Side-chain requirements of a minibinder against carbamoyl-phosphate synthase

The target is a portion of a bacterial glutamine-hydrolyzing carbamoyl-phosphate synthase, an enzyme that supplies arginine and pyrimidine biosynthesis. Its site comprises an N-terminal strand, the neighbouring loops and largely hydrophobic helical surfaces.

Target sequence: MLGICLGHQVVARAFGARTFKLKFGHRGANHPVKDLHTGRVFITSQNHGYAVDPDGLHGGIQVSQVHLNDGTVEGLWHQELPVLTIQYHSEASPGPLDNVYIFDRFLEMVKAHREAR

Starting 64-residue minibinder: DFRRMVLRIARYLLRKLFPDLSERRIRRVLRRIRRAADDDSIVLVVRDDGFGYIDPSGRTVILV

The predicted pose of the binder on its target:
């Protein structure tokens, strides 16, 4: 599963999380996101008023990406299942291979899951 | 722009998962995904040999 934008929140709720309202929302093109697995930071576009509250997450899902400015959840990752989510829109700039590796990670998770069966 | 991003991601995944899929079949799958990517929400799924999405009712729709 790959949940994108509001699809990230759908997947989060399936794993026991709730959402909460951001005071001002995340809107615009300059939202820095940190990948906790690599420590890499990349700039995203966002347009949402609610964020995932990670309290209540269960079933092997974990926070894998956070908003650098306020620490809110920007992505989830599953330890065993090929489940990954992103809250943000990838930048559509000419050089942003910065976060393409996130989708390669998803593909690797799919391959690993298939091989484990 | 949400749909544009989703279609780039989906094309990337399709090419990696189904390297022998014709461009015509890829465009057909992407048209279906474009229609499904409504209200800034999509959940793409990869199952055994299939690729698709989860619809608003929670059903899995396999496109390949």

All structures and effects of sequence changes described here are inferred from computational prediction, not measured. In the starting complex, binder residues 40 to 44 pair with the backbone of target Leu2, Ile4 and Leu6, while the binder's first helix runs from target His89 to Leu107. Each variant is made from and compared with the reference, the best design so far.

1. The Y12F/I42R/R47N variant is predicted to lose affinity. The binder adopts a different pose: its residue 12 leaves target Val100, Phe103 and Asp104 for Val10 and Arg13, its Arg42 no longer pairs with target Ile4, and its Asn47 loses the backbone hydrogen bond to target Arg114. No single substitution can be blamed.

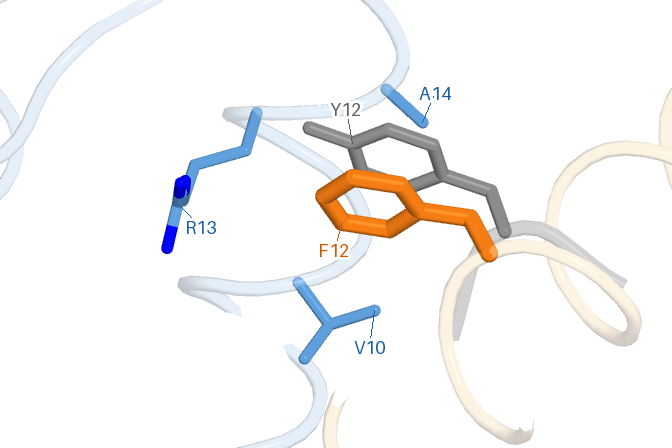
Y12F with the old binder laid onto the new pose, showing the old side chain in gray, the new in orange and target Val10, Arg13 and Ala14 in blue. Dashes in these pictures mark polar contacts in a single prediction; the description keeps to bonds found in a majority of the models.

2. According to the prediction, Y12V/I42N makes the binder much worse at holding the target. No reliable pose emerges. Valine probably cannot replace binder Tyr12 against target Phe103 and Asp104, and a polar asparagine is likely a poor neighbour for target Ile4.

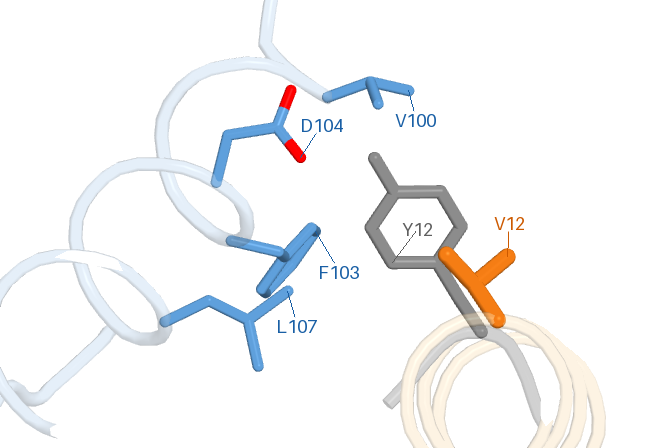
Y12V laid onto the earlier design's pose, with target Val100, Phe103, Asp104 and Leu107.

3. If the binder undergoes M5L/V6M, its complex is expected to form far less readily. In the reference helix, Met5 rests against target His89 and Ser90, and binder Val6 against target Ile4. The variant cannot be placed with confidence, so crowding by the longer residue 6 is only a possibility.

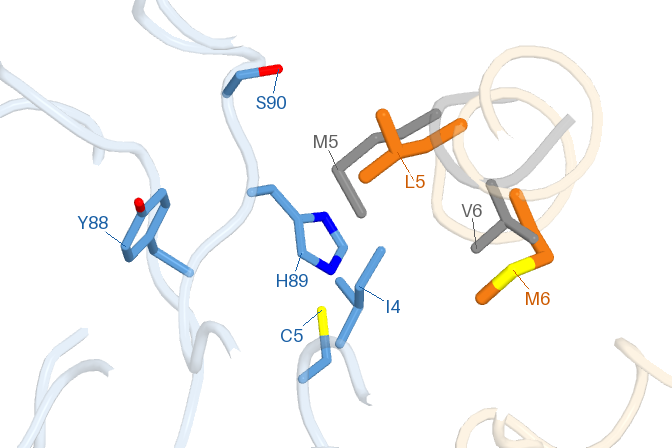
M5L/V6M near target Ile4, Cys5, His89 and Ser90.

4. The I9L/L44F variant loses predicted affinity. Both new side chains add contact with target Ile4, and residue 44 stays paired with target Leu2. However, binder Tyr12 and Leu13 lose target Phe103 and Phe106, respectively, suggesting that the altered packing displaces the helix.

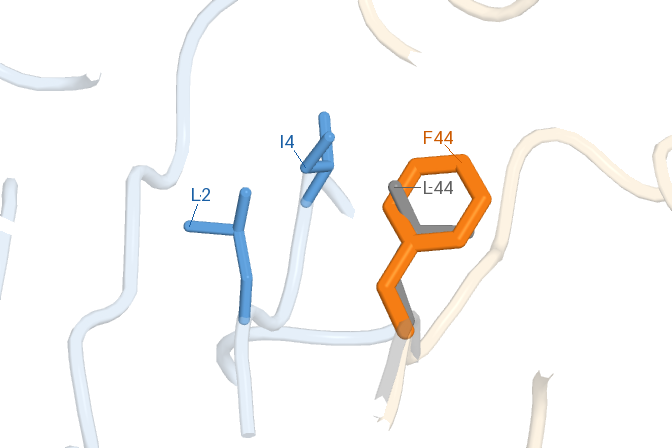
L44F beside target Leu2 and Ile4.

5. In the prediction, R8F makes the binder better at holding the target. Binder Arg8, on the first helix, has no stable partner, whereas phenylalanine lies against target Leu97 and Val100, plausibly extending the buried hydrophobic surface. This variant becomes the reference.

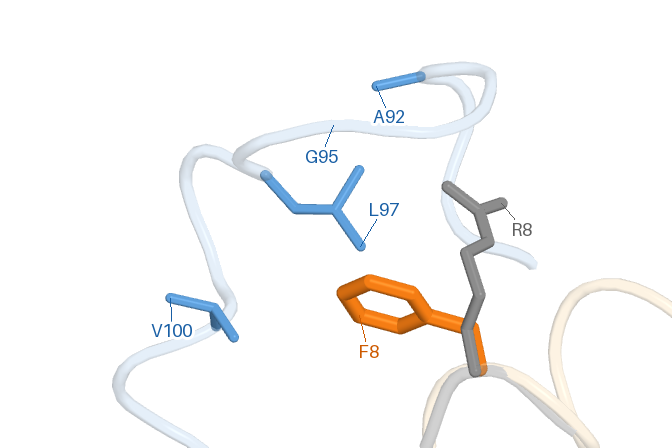
R8F with target Ala92, Gly95, Leu97 and Val100.

6. With R4E/I9S/R47A, the complex is predicted to form far less readily. Binder residue 4 loses target Pro94, and binder Ser9 keeps target Phe103 but loses Ile4. A small polar residue in this hydrophobic region is a likely cost, despite new contacts that include a backbone hydrogen bond from binder Ala47 to target Arg114.

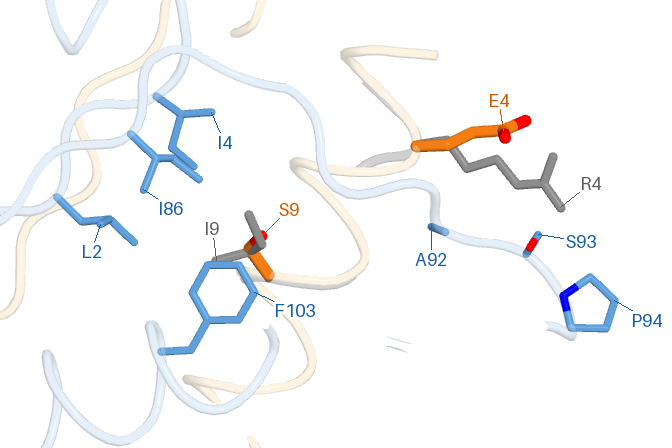
I9S and R4E with target Ile4, Ile86, Pro94 and Phe103.

7. The D48E variant roughly keeps its computed affinity and is not adopted. Binder Asp48 makes a backbone hydrogen bond to target Arg114 and a salt bridge with Arg117, while glutamate only grazes both. These loop interactions therefore seem dispensable.

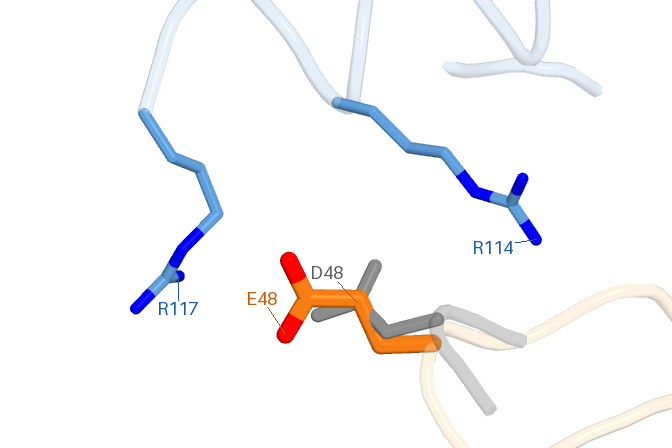
D48E near target Arg114 and Arg117.

8. According to the prediction, Y12F makes the binder worse at holding the target. The ring still meets target Val100, Phe103 and Asp104, and adds Leu107, but the hydrogen bond to Asp104 disappears. Because only the hydroxyl is removed, that bond is the likely reason tyrosine is preferred.

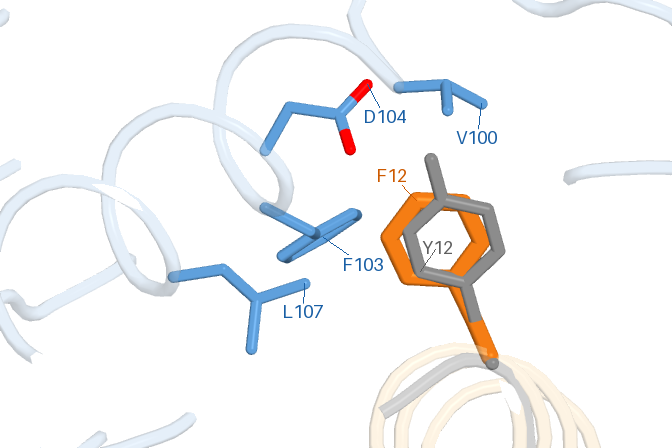
Y12F against target Val100, Phe103, Asp104 and Leu107.

9. If the binder undergoes V43I/V45D/D48E, its complex is expected to form more readily. On the binder strand, Ile43 adds target Val10 to its contacts with Met1, Gly7 and Val11, while binder Asp45 gives up a marginal contact with target Met1. Binder Glu48 now meets target Lys111 and forms a salt bridge with Arg114. Since D48E alone is neutral, fuller packing by isoleucine is a plausible, though unisolated, cause. All three substitutions enter the reference.

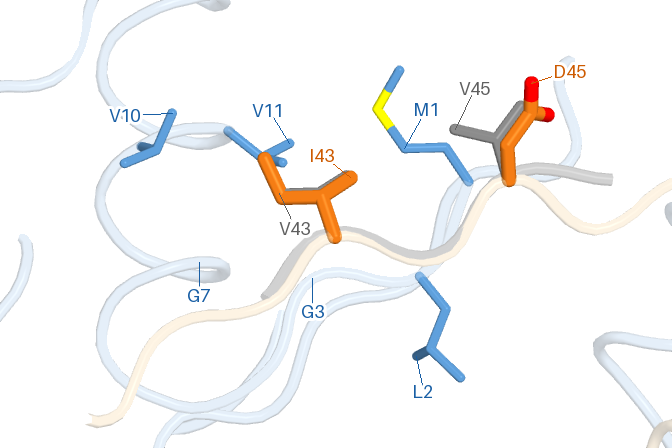
V43I and V45D with target Met1, Gly7, Val10 and Val11.

10. The M5S/S41M/V46Y variant has about the same predicted affinity, and the reference stands. Binder Ser5 loses packing against target Ile86 and Tyr88 but hydrogen bonds to the backbone of target Ser90. Binder Met41 exchanges a hydrogen bond to target Gly7 for packing, and binder Tyr46 meets target Val110 instead of Phe106. Gains and losses may cancel.

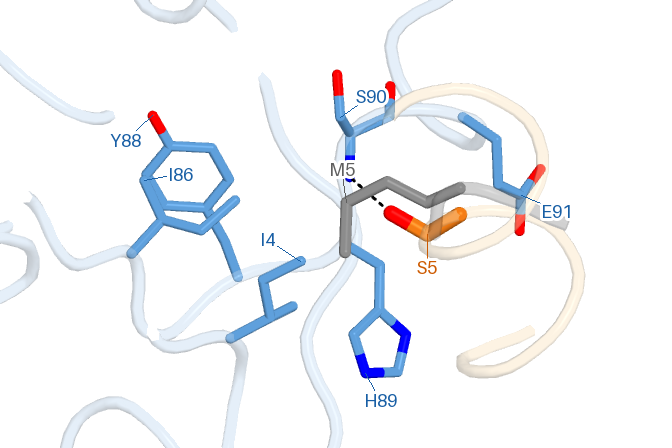
M5S beside target Tyr88, His89, Ser90 and Glu91.

11. As modelled, V6L/I43P/R47K makes the binder much worse at holding the target. No dependable pose is found. Proline lacks an amide hydrogen and restricts the backbone, so it probably distorts the binder strand between the pairing residues 42 and 44. The larger residue 6 may also contribute.

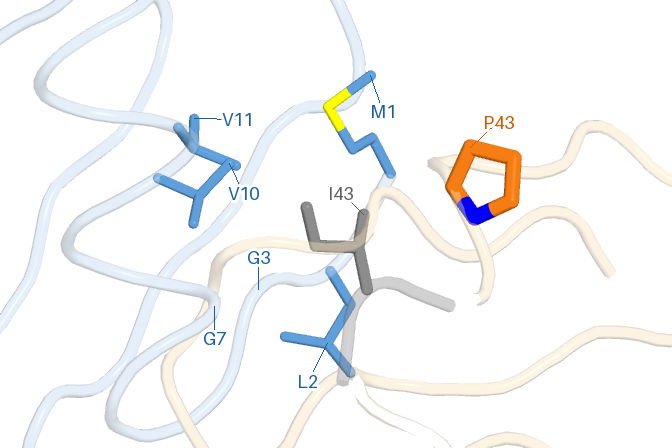
I43P laid onto the earlier design's pose, with target Met1, Gly7, Val10 and Val11.

12. After R4K/L13F/L17F, the complex is predicted to form far less readily. Both binder leucines originally touch target Leu107. The rings keep that contact and between them add target Leu2, Phe103, Phe106, Val110 and Lys111, while binder Lys4 only brushes target Ala92. The contacts do not explain the loss, although the rings may be too bulky for this helix face.

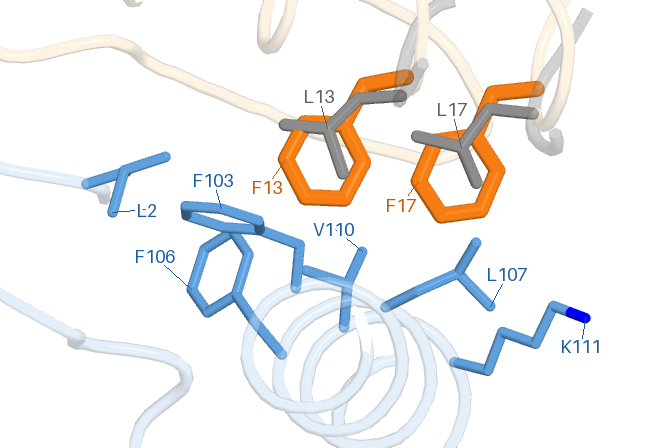
L13F and L17F with target Phe103, Phe106, Leu107, Val110 and Lys111.

13. The L7V/D38G/I42M variant gains predicted affinity and becomes the reference. Binder Met42 preserves both backbone pairing and packing with target Ile4, and binder residues 7 and 38 remain without steady partners. Elsewhere, binder Leu13 regains target Phe106, while binder Val6 and Ile54 loosen from target Ile4 and Met1. Flexible methionine or a loop glycine may let the binder settle differently, but the cause is unresolved.

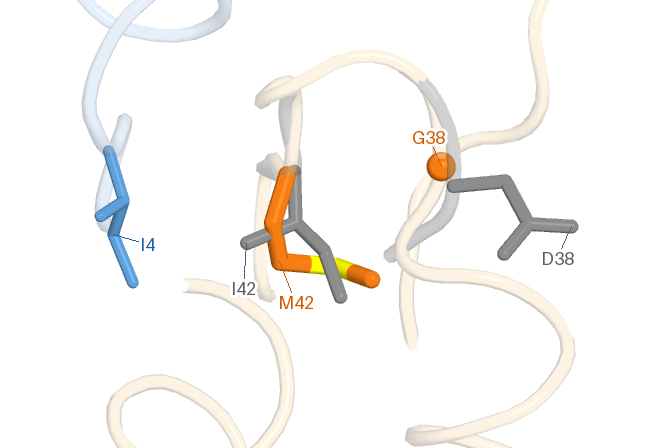
I42M and D38G with target Ile4.

14. According to the prediction, F8K/E48S leaves the binder about as good at holding the target, and it is not retained. Binder Lys8 loses target Leu97, and binder Ser48 touches target Arg114 without a salt bridge. Given the earlier benefit of R8F, the contacts do not explain this tolerance; the ring's value may depend on the surrounding sequence.

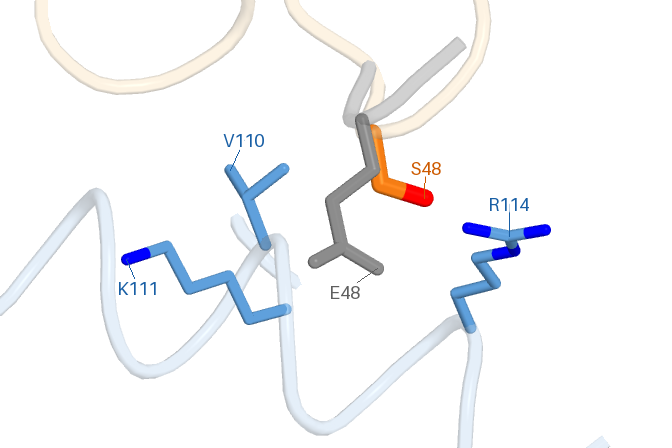
E48S near target Val110, Lys111 and Arg114.

15. If the binder undergoes F2R/D40E/S41A, its complex is expected to form far less readily. Binder Phe2 covers target Ile4, Cys5 and His89, of which arginine keeps only Cys5. Binder Glu40 loses the backbone pairing with target Leu6, although binder Ala41 still touches that residue. Binder Met42 also stops packing against target Ile4, suggesting that this end of the interface loosens.

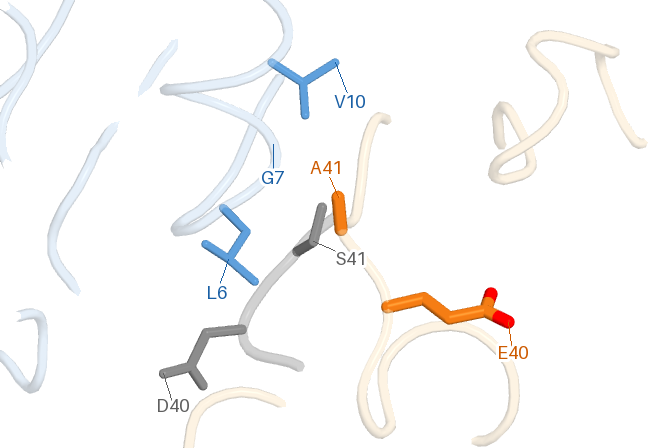
D40E and S41A with the old binder laid onto the new pose, beside target Leu6, Gly7 and Val10.

16. The K16R variant essentially keeps its predicted affinity and is not carried forward. Arginine maintains the helix's contact with target Leu107 and adds a salt bridge with target Asp104. The cost of desolvating the charges may offset the new attraction.

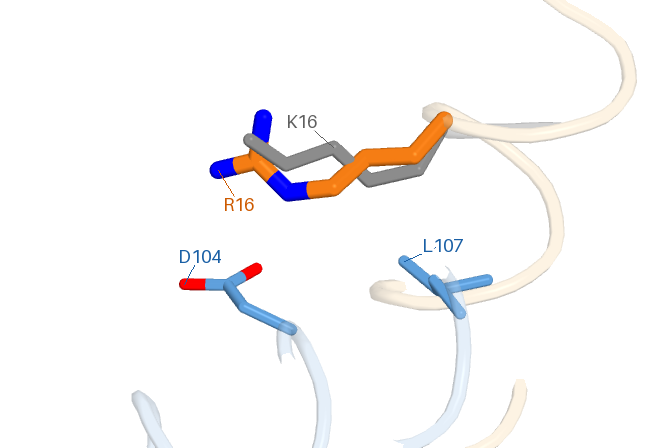
K16R with target Asp104 and Leu107.

17. In the prediction, V6Y makes the binder much worse at holding the target. Either side chain only skims target Ile4, yet binder Leu13, Asp40 and Met42 lose packing against target Phe106, Leu6 and Ile4, respectively. Bulk here probably disturbs how helix and strand sit together, consistent with the losses in variants containing V6M and V6L.

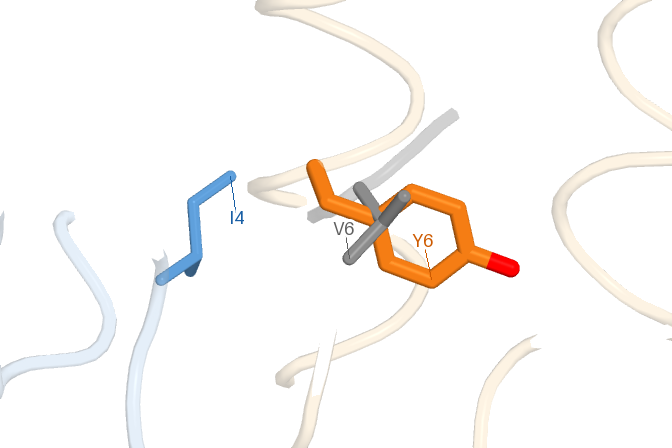
V6Y beside target Ile4.

18. With R4E/V46T, the complex is predicted to form more readily, and the variant becomes the reference. Binder Thr46 keeps target Phe106, adds Val110 and hydrogen bonds to the backbone of Met1, while its own backbone bonds to target Arg114. Nearby, binder Asp49 gains a salt bridge with target Arg117. Binder residue 4 has no steady contact before or after, so threonine, a polar counterpart of valine, is the likelier contributor, though it is not tested alone.

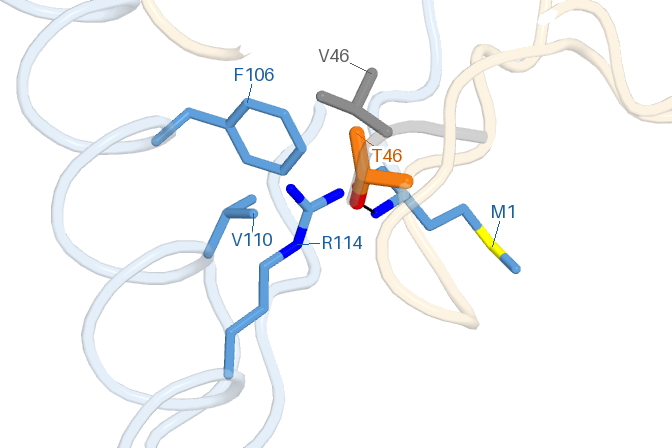
V46T among target Met1, Phe106, Val110 and Arg114.

19. The L13Q/D45E variant suffers a large loss of predicted affinity. Binder Gln13 retains target Leu107 but loses Phe106, while binder residue 45 remains at the margin of target Met1. Binder Thr46 also loses its hydrogen bonds. A polar amide against the hydrophobic target helix is the more obvious liability, but D45E cannot be excluded.

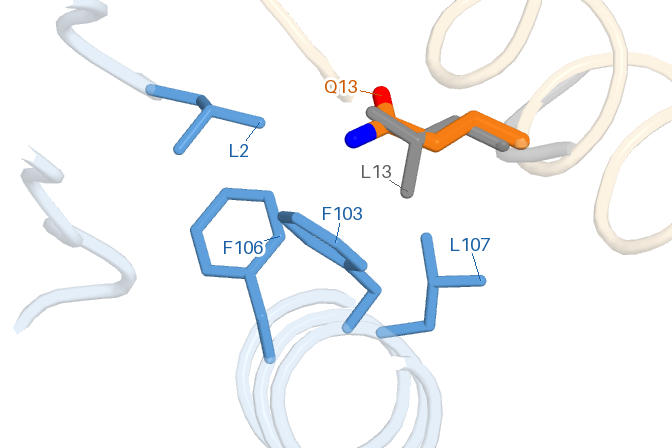
L13Q with target Leu2, Phe103, Phe106 and Leu107.

The best design overall is variant 18, which carries R4E/L7V/R8F/D38G/I42M/V43I/V45D/V46T/D48E. It is predicted to bind far better than the starting design, and its interface is modelled with confidence.

Final sequence: DFREMVVFIARYLLRKLFPDLSERRIRRVLRRIRRAAGDDSMILDTREDGFGYIDPSGRTVILV

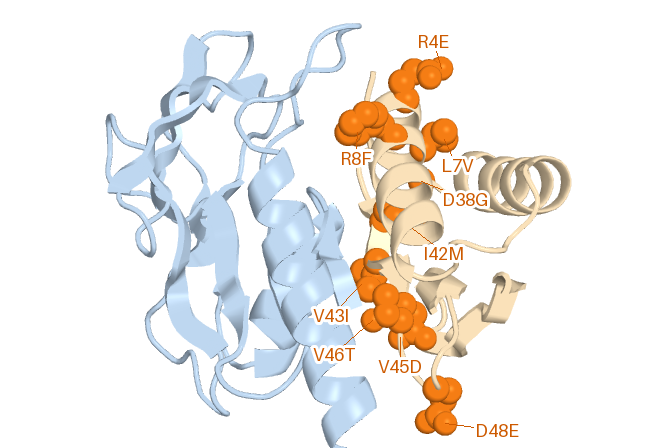
The final complex, with the target in pale blue, the binder in pale orange and side chains that differ from the start as orange spheres.

The predictions favor a binder that pairs a strand with the target's N-terminal segment and lays a helix across the adjacent hydrophobic surface. Binder positions 40, 42 and 44 supply the backbone pairing, with methionine at 42, isoleucine at 43 and leucine at 44 providing nonpolar packing. Threonine at 46 adds a hydrogen bond at the end of the strand. On the binder helix, the clearest preference is for tyrosine at 12, which both packs and hydrogen bonds to target Asp104. The favored helix also keeps Phe2, a small Val6 and aliphatic Ile9, Leu13 and Leu17, with Phe8 helpful in at least one context.

The predictions disfavor bulk at binder position 6 and removal of the hydroxyl at 12. Less certainly, because these substitutions occur in combination, they disfavor polar residues at 2, 9, 13 and 42, phenylalanine at 13, 17 and 44, and proline within the strand. Peripheral salt bridges from binder positions 16 and 48 appear to make little difference to predicted affinity.